Shaping a minibinder for archaeal RNA polymerase subunit Rpo11

The starting design is a helical minibinder of 92 residues, aimed at Rpo11, a subunit of the archaeal DNA-directed RNA polymerase.

Target sequence: MELKVVSKDKNSIEIEMDKDETFINPLKEKLLLDNNVDIAICKTEHPLLDRPRIFVRVKKGKPADVLTKAVKDFENDIKSFNTSFEKAEK

Starting binder: SSSSAFDRFLDRNEEELYRPFRRVVRSDRSPEEKRRLIRVLTRTFILFFRSYGVPNEGIIRLLRRMRRKVREDGGGEDLIEVIEEFERELRR

Computed backbone of the complex, before any changes:
């Protein structure tokens, strides 16, 4: 299932992900490395019943942009991994 | 299957993910060298995605896509079996 915006403010956004969403951890890792991210919190109120939520607050600009950047940054890590493997296989 | 955000991510990135597999599959290497490289590549992909906290079920979905691409690309059953062995190990 797709990402669902739960709330949005000038500098923050909260999204809800599917209960068993595999992508939450890669996304969280990239958000925590982003210098524009003031706060990134992943929480699940009732782990057995509720879907996980990611709350992100940014220092400047649009909070949704850091989510988009986080996905792109993970894609770039895959590209770098592939390039490194191809070089080593020679 | 292809309804989750991760499945959509895999769909969008399938060709990039497959690229190193394709180079091995289409190379002039011996069958044994191809099996060795597919084994190394698959294990390394598992470790990479694990380092980002992707659970085994997500990695299995990735490997199933790679196995399908190997078959479509004309890869031998021996290469497919290497990938399948990792899928079985991840399910344990």
């Amino acid at each position: 299932m797709e990402l669902k915006v739960v709330s949005k403010d000038k500098n923050s956004i909260e999204i809800e992900m599917d209960k068993d969403e595999t992508f939450i951890n890669p996304l969280k890792e990239k958000l925590l490395l982003d210098n524009n991210v003031d706060i990134a919190i992943c929480k699940t109120e009732h782990p057995l019943l509720d879907r996980p939520r990611i709350f992100v607050r940014v220092k400047k600009g649009k909070p949704a942009d850091v989510l988009t950047k986080a996905v792109k940054d993970f894609e770039n890590d895959i590209k770098s991994f592939n390039t490194s493997f191809e070089k080593a296989e020679k | 299957s292809s309804s989750s955000a991760f499945d959509r991510f895999l769909d969008r990135n399938e060709e990039e993910l497959y690229r190193p597999f394709r180079r091995v599959v289409r190379s002039d290497r011996s069958p044994e060298e191809k099996r060795r490289l597919i084994r190394v590549l698959t294990r390394t992909f598992i470790l990479f995605f694990r380092s980002y906290g992707v659970p085994n079920e997500g990695i299995i979905r990735l490997l199933r896509r790679m196995r399908r691409k190997v078959r479509e690309d004309g890869g031998g059953e021996d290469l497919i079996e290497v990938i399948e062995e990792f899928e079985r190990e991840l399910r344990r």

All structures and binding outcomes described here come from computation, not from measurement.

The binder lays its second and third helices along a helical face of the target. Its Phe9, Leu17, Phe48 and Phe49 cover a hydrophobic patch that includes target Phe74 and Ile78, while its Tyr52 hydrogen-bonds to target Asp77. Its first helix sits by the target loop around Glu21, and several of its arginines pair with target glutamates. Every substitution is in the binder, and each mutant is compared with the parent, the best design up to that point.

1. With asparagine in place of Arg8 and glutamate in place of Leu10, computed binding goes up sharply. The pose shifts. Asn8 trades the arginine's salt bridge with target Glu2 for hydrogen bonds to the backbone of target Met1. Leu10 had no steady partner, whereas Glu10 hydrogen-bonds to the backbone of target Asp18, Lys19 and Asp20. Backbone NH groups suit a carboxylate, which may offset the nearby acidic side chains. The two substitutions share the credit, and this mutant becomes the parent.

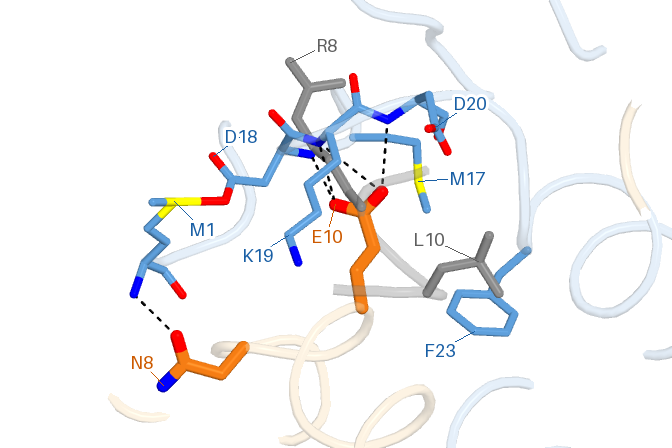
Glutamate at 10 and asparagine at 8 near target Met1, Asp18, Lys19 and Asp20, with the old binder laid onto the new pose; old side chains are gray, new ones orange and target residues blue. Only one of the repeated predictions is pictured each time, with dashes for its possible hydrogen bonds; the discussion ignores those that don't recur across predictions.

2. Leucine in place of Asn13 is favored by the calculation. In the shifted pose, the asparagine lay against target Phe23, Phe74 and Ile78, a poor setting for an amide that needs hydrogen-bond partners. Leucine keeps these neighbors and adds target Glu75. It probably helps by offering a nonpolar side chain of similar size, and it is carried forward in the new parent.

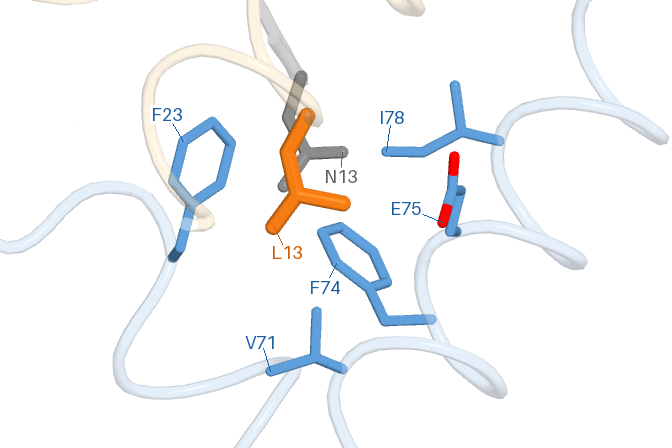
Leucine in place of Asn13, beside target Phe23, Phe74, Glu75 and Ile78.

3. Leucine in place of Phe6 leaves computed binding about level. The phenylalanine touched target Ile15, Ala64 and Leu67; the leucine meets target Leu3, Leu67 and Thr68. The backbone hydrogen bond to target Leu3 gives way to one from binder Asp7. One hydrophobic arrangement seems as good as the other, and the parent stays.

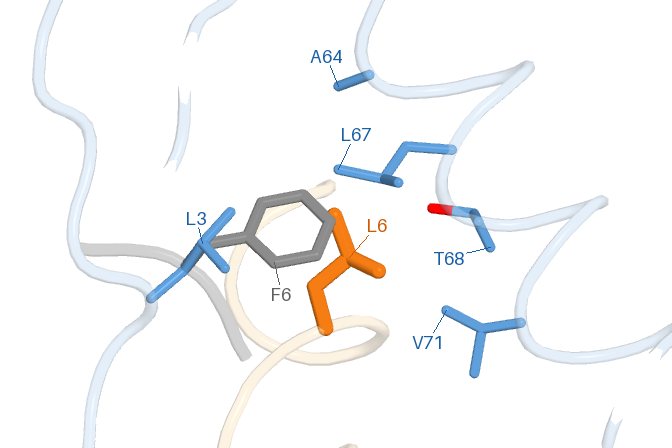
Leucine in place of Phe6 near target Leu3, Leu67 and Thr68, with the old binder laid onto the new pose.

4. Valine in place of Glu16 is predicted to be tolerated, with no real gain. It removes a negative charge near target Glu75 and loses contact with target Lys79, changes that may cancel. The hydrogen bond to target Asn82 involves backbone and survives. The parent is kept.

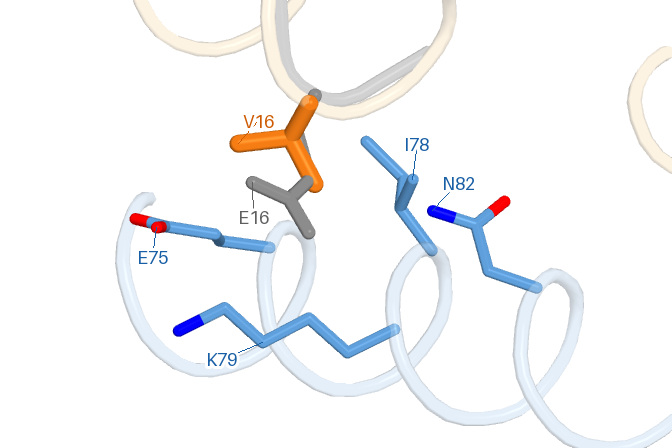
Valine in place of Glu16, with target Glu75, Ile78, Lys79 and Asn82.

5. Computed binding goes down with leucine in place of Glu10 and glutamate in place of Arg29. Leucine cannot hydrogen-bond to the backbone of target Asp18 and Lys19, and turns to target Met1 and Leu3 instead. The charge reversal at binder position 29 removes a salt bridge with target Glu89. Either loss could be responsible, and neither substitution is kept.

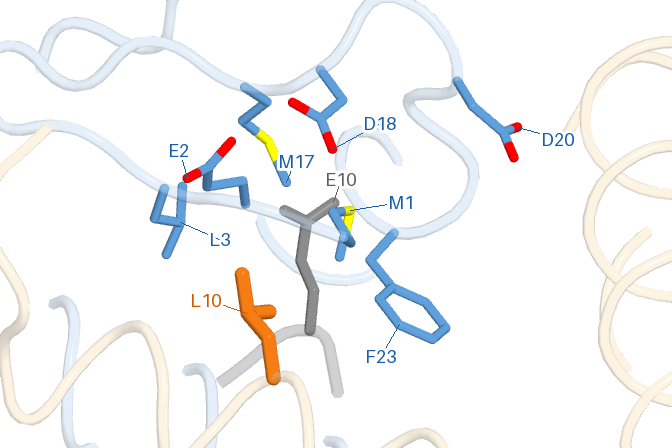
Leucine in place of Glu10, with target Met1, Leu3, Met17 and Asp18.

6. Serine in place of Thr44, together with glutamate in place of Phe48, is predicted to be severely damaging. Both original residues touched target Phe81, and Phe48 also covered target Phe74, Asp77 and Ile78. The mutant adopts a different pose, with both new side chains near target Asp20. Making this helix face more polar probably spoils its match to the hydrophobic patch. The parent stands.

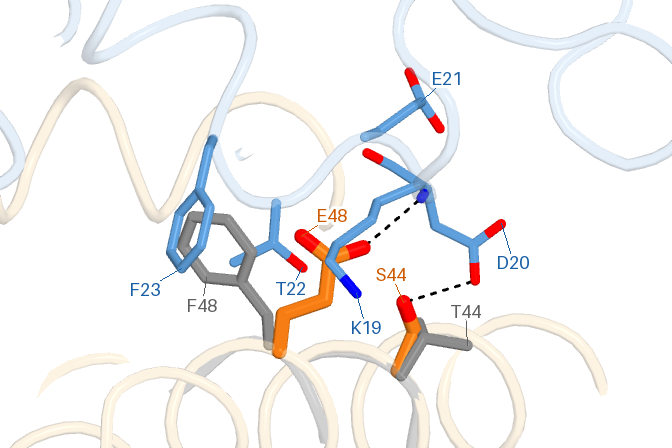
Glutamate at 48 and serine at 44 near target Lys19, Asp20 and Phe23, with the old binder laid onto the new pose.

7. Alanine in place of Gly58 makes little difference to the calculation. A backbone hydrogen bond with target Thr22 is exchanged for contact with target Glu21. There appears to be room for a methyl group but no reward for it, so glycine remains.

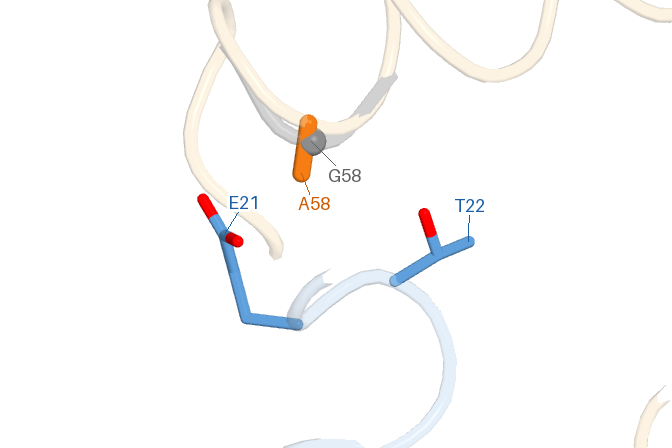
Alanine in place of Gly58, beside target Glu21 and Thr22.

8. The mutant with glutamate in place of Asp11 and tyrosine in place of Phe48 is disfavored by the calculation. Tyr48 keeps the phenylalanine's contacts and even adds a hydrogen bond to target Asp77. Glu11, however, gives up the salt bridge with target Lys19 and touches target Met1. That loss or the cost of burying a hydroxyl might explain the decline; the pair cannot be separated, and both are dropped.

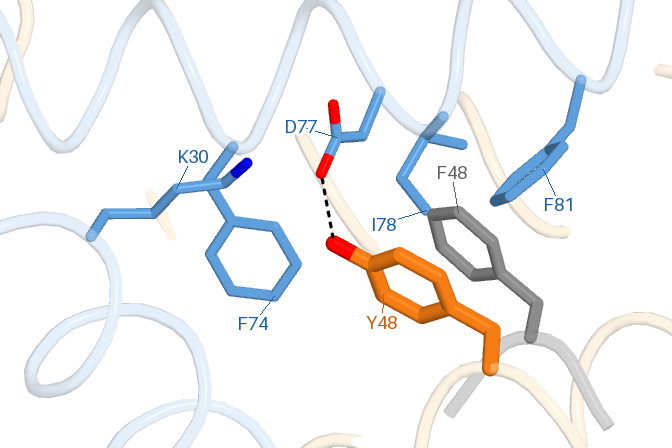
Tyrosine in place of Phe48, among target Phe74, Asp77, Ile78 and Phe81.

9. With glutamate in place of Phe48 as the only substitution, computed binding goes down steeply. The pose again changes, and Glu48 ends up by target Asp20, Thr22 and Phe23. This substitution is thus enough to cause damage like that in mutant 6. A carboxylate is presumably costly to bury against hydrophobic side chains and next to target Asp77. The parent keeps Phe48.

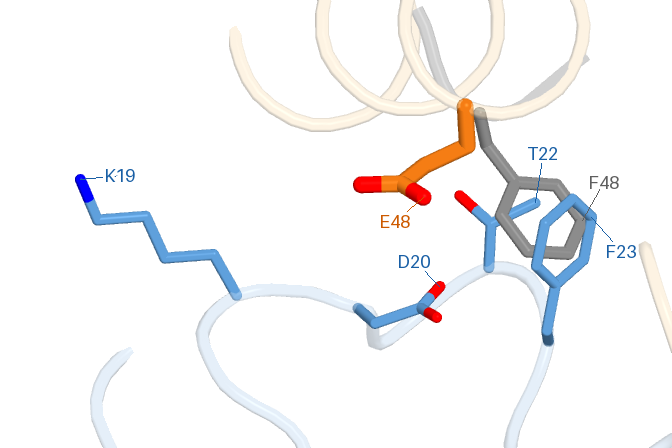
Glutamate in place of Phe48 near target Asp20, Thr22 and Phe23, with the old binder laid onto the new pose.

10. Leucine in place of Phe48 and tyrosine in place of Leu62 are together predicted to be damaging. Leu48 reaches only target Phe81, losing target Phe74, Asp77 and Ile78, while Tyr62 just grazes target Thr22, which the leucine sat against. Hydrophobicity alone may not replace a broad ring at 48, though position 62 could also contribute. The mutant is set aside.

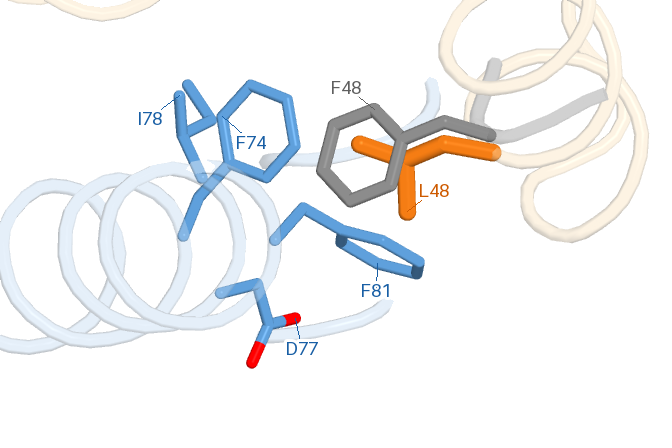
Leucine in place of Phe48, with target Phe74, Asp77, Ile78 and Phe81.

11. For leucine in place of Phe6 plus phenylalanine in place of Tyr52, computed binding holds roughly steady. Leu6 settles much as before, also reaching target Val71. Phe52 loses the hydrogen bond to target Asp77, but its ring still lies against target Pro26, Glu29 and Phe74. Since Leu6 alone is neutral, the hydroxyl looks dispensable. The parent is unchanged.

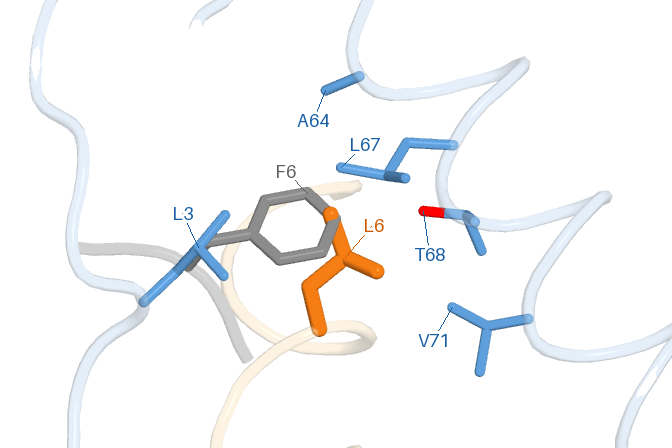
Leucine in place of Phe6 near target Leu3, Leu67, Thr68 and Val71, with the old binder laid onto the new pose.

12. Aspartate in place of Leu17 is strongly disfavored by the calculation. The leucine nestled against target Phe23 and Ile78; the mutant cannot be placed on the target with confidence, so no new contacts can be described. The likely problem is a charge in a hydrophobic site with nothing to compensate for lost water. Leu17 stays.

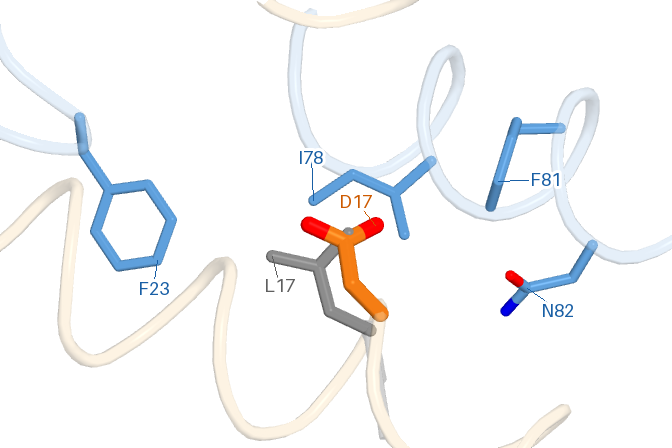
Aspartate in place of Leu17 near target Phe23 and Ile78, with the mutant laid onto the parent's pose.

13. Glutamine in place of Tyr52, with glutamate in place of Arg65, sends computed binding down. Gln52 still touches target Pro26 and Phe74 and gains a backbone hydrogen bond with target Asn25, but loses target Glu29 and Asp77. Glu65 abandons the arginine's salt bridge with target Asp20 and finds no lasting partner. Both losses are plausible causes, and the parent is retained.

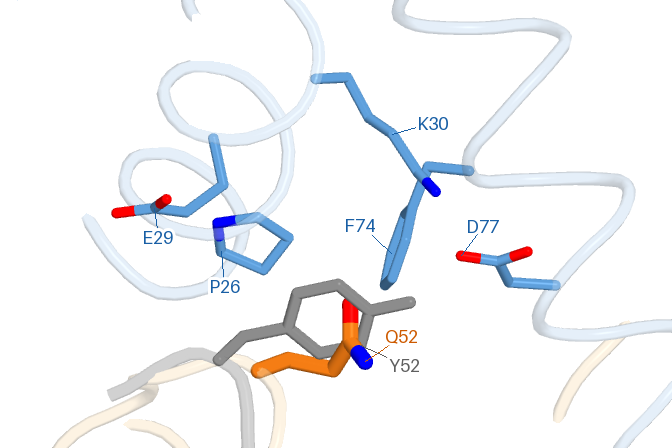
Glutamine in place of Tyr52, with target Pro26, Glu29, Phe74 and Asp77.

14. The calculation disfavors aspartate in place of Ser4 combined with methionine in place of Glu10. Ser4 made a backbone hydrogen bond with target Val5, whereas Asp4 has no steady contact. Met10 touches target Met1, Leu3, Met17 and Phe23 but lacks the glutamate's hydrogen bonds. Backbone bonds from binder Phe6 and Asn8 also vanish, so added nonpolar contact apparently fails to repay the polar losses. Neither substitution is adopted.

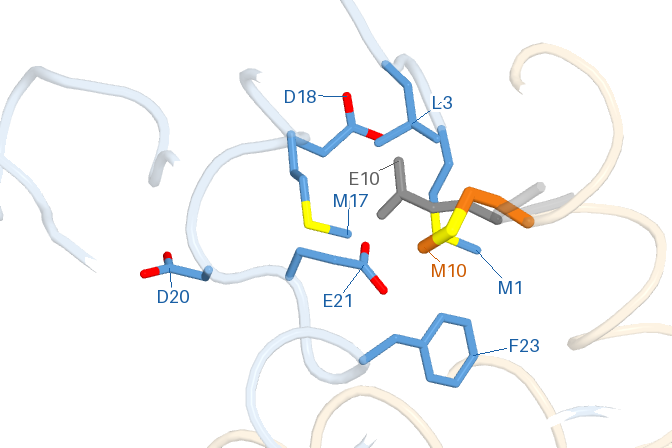
Methionine in place of Glu10, with target Met1, Leu3, Met17 and Phe23.

15. Leucine in place of both Ala5 and Phe6 is predicted to be tolerated, leaving the design about where it was. Leu5 touches target Thr68 instead of target Glu2, and Leu6 repeats its contacts from mutant 3. Extra bulk at position 5 seems to add nothing, and the parent stays.

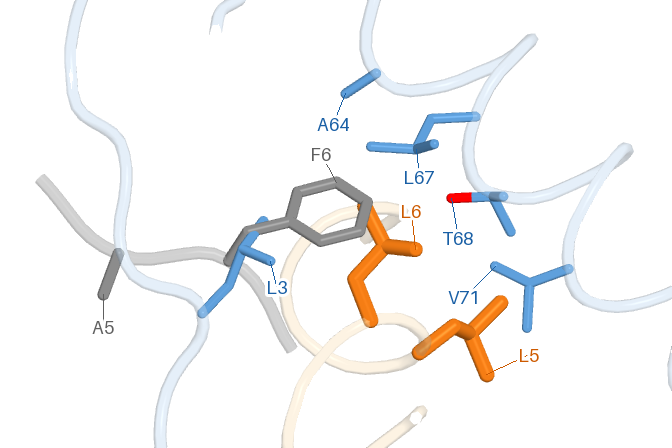
Leucines at 5 and 6 near target Leu3, Leu67 and Thr68, with the old binder laid onto the new pose.

16. Leucine in place of Phe6, paired with isoleucine in place of Leu62, is predicted to be advantageous. Leu6 contacts target Leu3, Leu67, Thr68 and Val71, and Ile62 rests on target Thr22 as the leucine did. Leu6 alone is neutral, which points to Ile62 or the combination, but the contacts do not explain the gain. Both substitutions pass into the new parent.

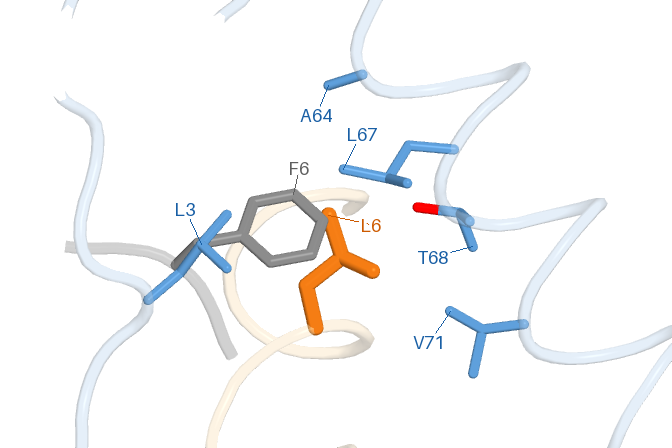
Leucine in place of Phe6 near target Leu3, Leu67, Thr68 and Val71, with the old binder laid onto the new pose.

17. With leucine in place of both Glu10 and Tyr52, computed binding goes down a long way. Leu10 forfeits the hydrogen bonds to the backbone of target Asp18 and Lys19. Leu52 keeps only target Phe74, losing target Pro26, Glu29 and Asp77. Separate parts of the interface are disturbed at once, so the blame cannot be apportioned. The parent stands.

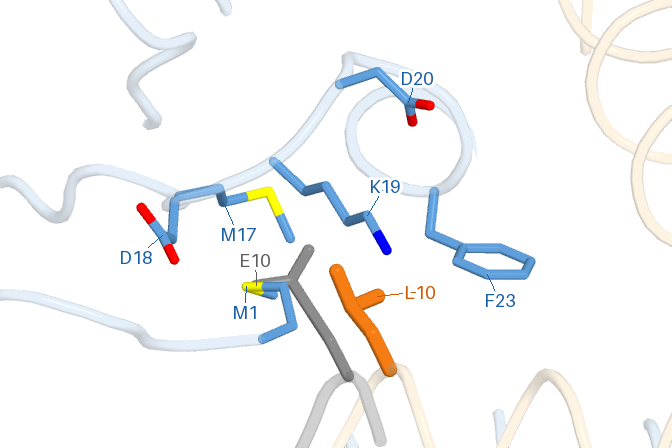
Leucine in place of Glu10, with target Met1, Met17, Asp18, Lys19 and Phe23.

18. Valine in place of Tyr52 and leucine in place of Gly58 are predicted to be very damaging as a pair. The short valine reaches only target Pro26. Leu58 touches target Glu21 and loses the backbone bond to target Thr22, as the tolerated alanine did. That casts suspicion on the missing ring, although leucine's greater bulk may also matter. Both are discarded.

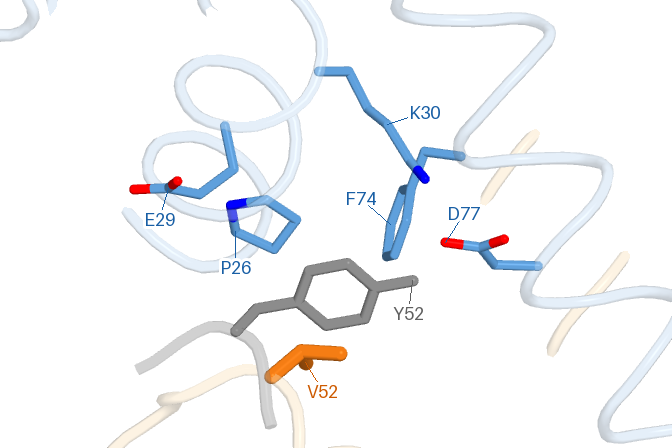
Valine in place of Tyr52, with target Pro26, Glu29, Phe74 and Asp77.

19. Tryptophan in place of Leu17, alongside serine in place of Gly58, is heavily disfavored by the calculation. Trp17 keeps target Ile78 but exchanges target Phe23 for Phe81, and binder Val24 and Leu41 lose contact with target Phe85 and Phe81, respectively. Ser58 touches target Thr22 without the backbone hydrogen bond. The large indole may crowd the interface, though the serine cannot be cleared. The parent is kept.

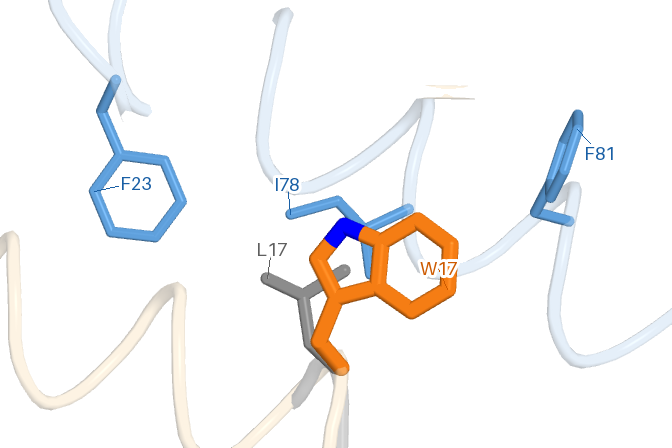
Tryptophan in place of Leu17, among target Phe23, Ile78 and Phe81.

The best design overall is mutant 16, which carries Leu6, Asn8, Glu10, Leu13 and Ile62. Its computed binding is far better than that of the starting design, and its interface is predicted with confidence.

Final binder: SSSSALDNFEDRLEEELYRPFRRVVRSDRSPEEKRRLIRVLTRTFILFFRSYGVPNEGIIRILRRMRRKVREDGGGEDLIEVIEEFERELRR

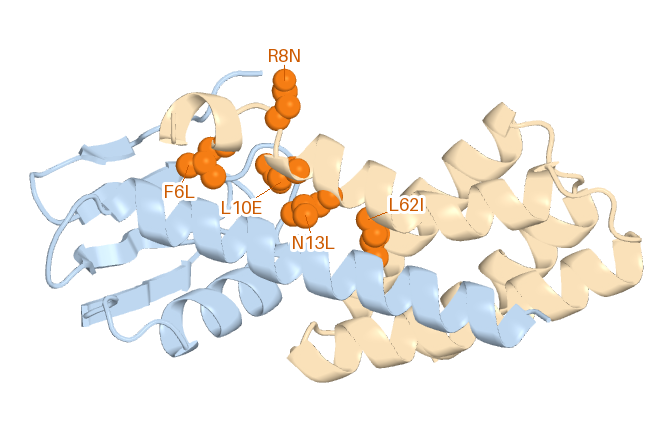
The whole final complex, with the target pale blue, the binder pale orange and side chains that differ from the start as orange spheres.

The predictions favor a binder that covers target Phe23, Phe74, Ile78 and Phe81 with well-fitted nonpolar side chains: leucine at binder positions 13 and 17, and phenylalanine at 48. They also favor an aromatic ring at binder position 52, spanning target Pro26 and Phe74, with the hydroxyl apparently optional. Binder position 6 accepts leucine or phenylalanine, best in company as Leu6 with Ile62, and position 58 accepts glycine or alanine.

Around this core, the favored designs hydrogen-bond to exposed target backbone, with Asn8 at target Met1 and Glu10 at target Asp18 and Lys19. They also keep the salt bridges from Asp11 to target Lys19, Arg29 to target Glu89 and Arg65 to target Asp20, although none of these polar contacts is tested alone.

The clearest thing to avoid is an acidic side chain at binder position 17 or 48. On weaker evidence from paired substitutions, the predictions also argue against tryptophan at 17, leucine or tyrosine at 48, a nonaromatic residue at 52 and a hydrophobic one at 10.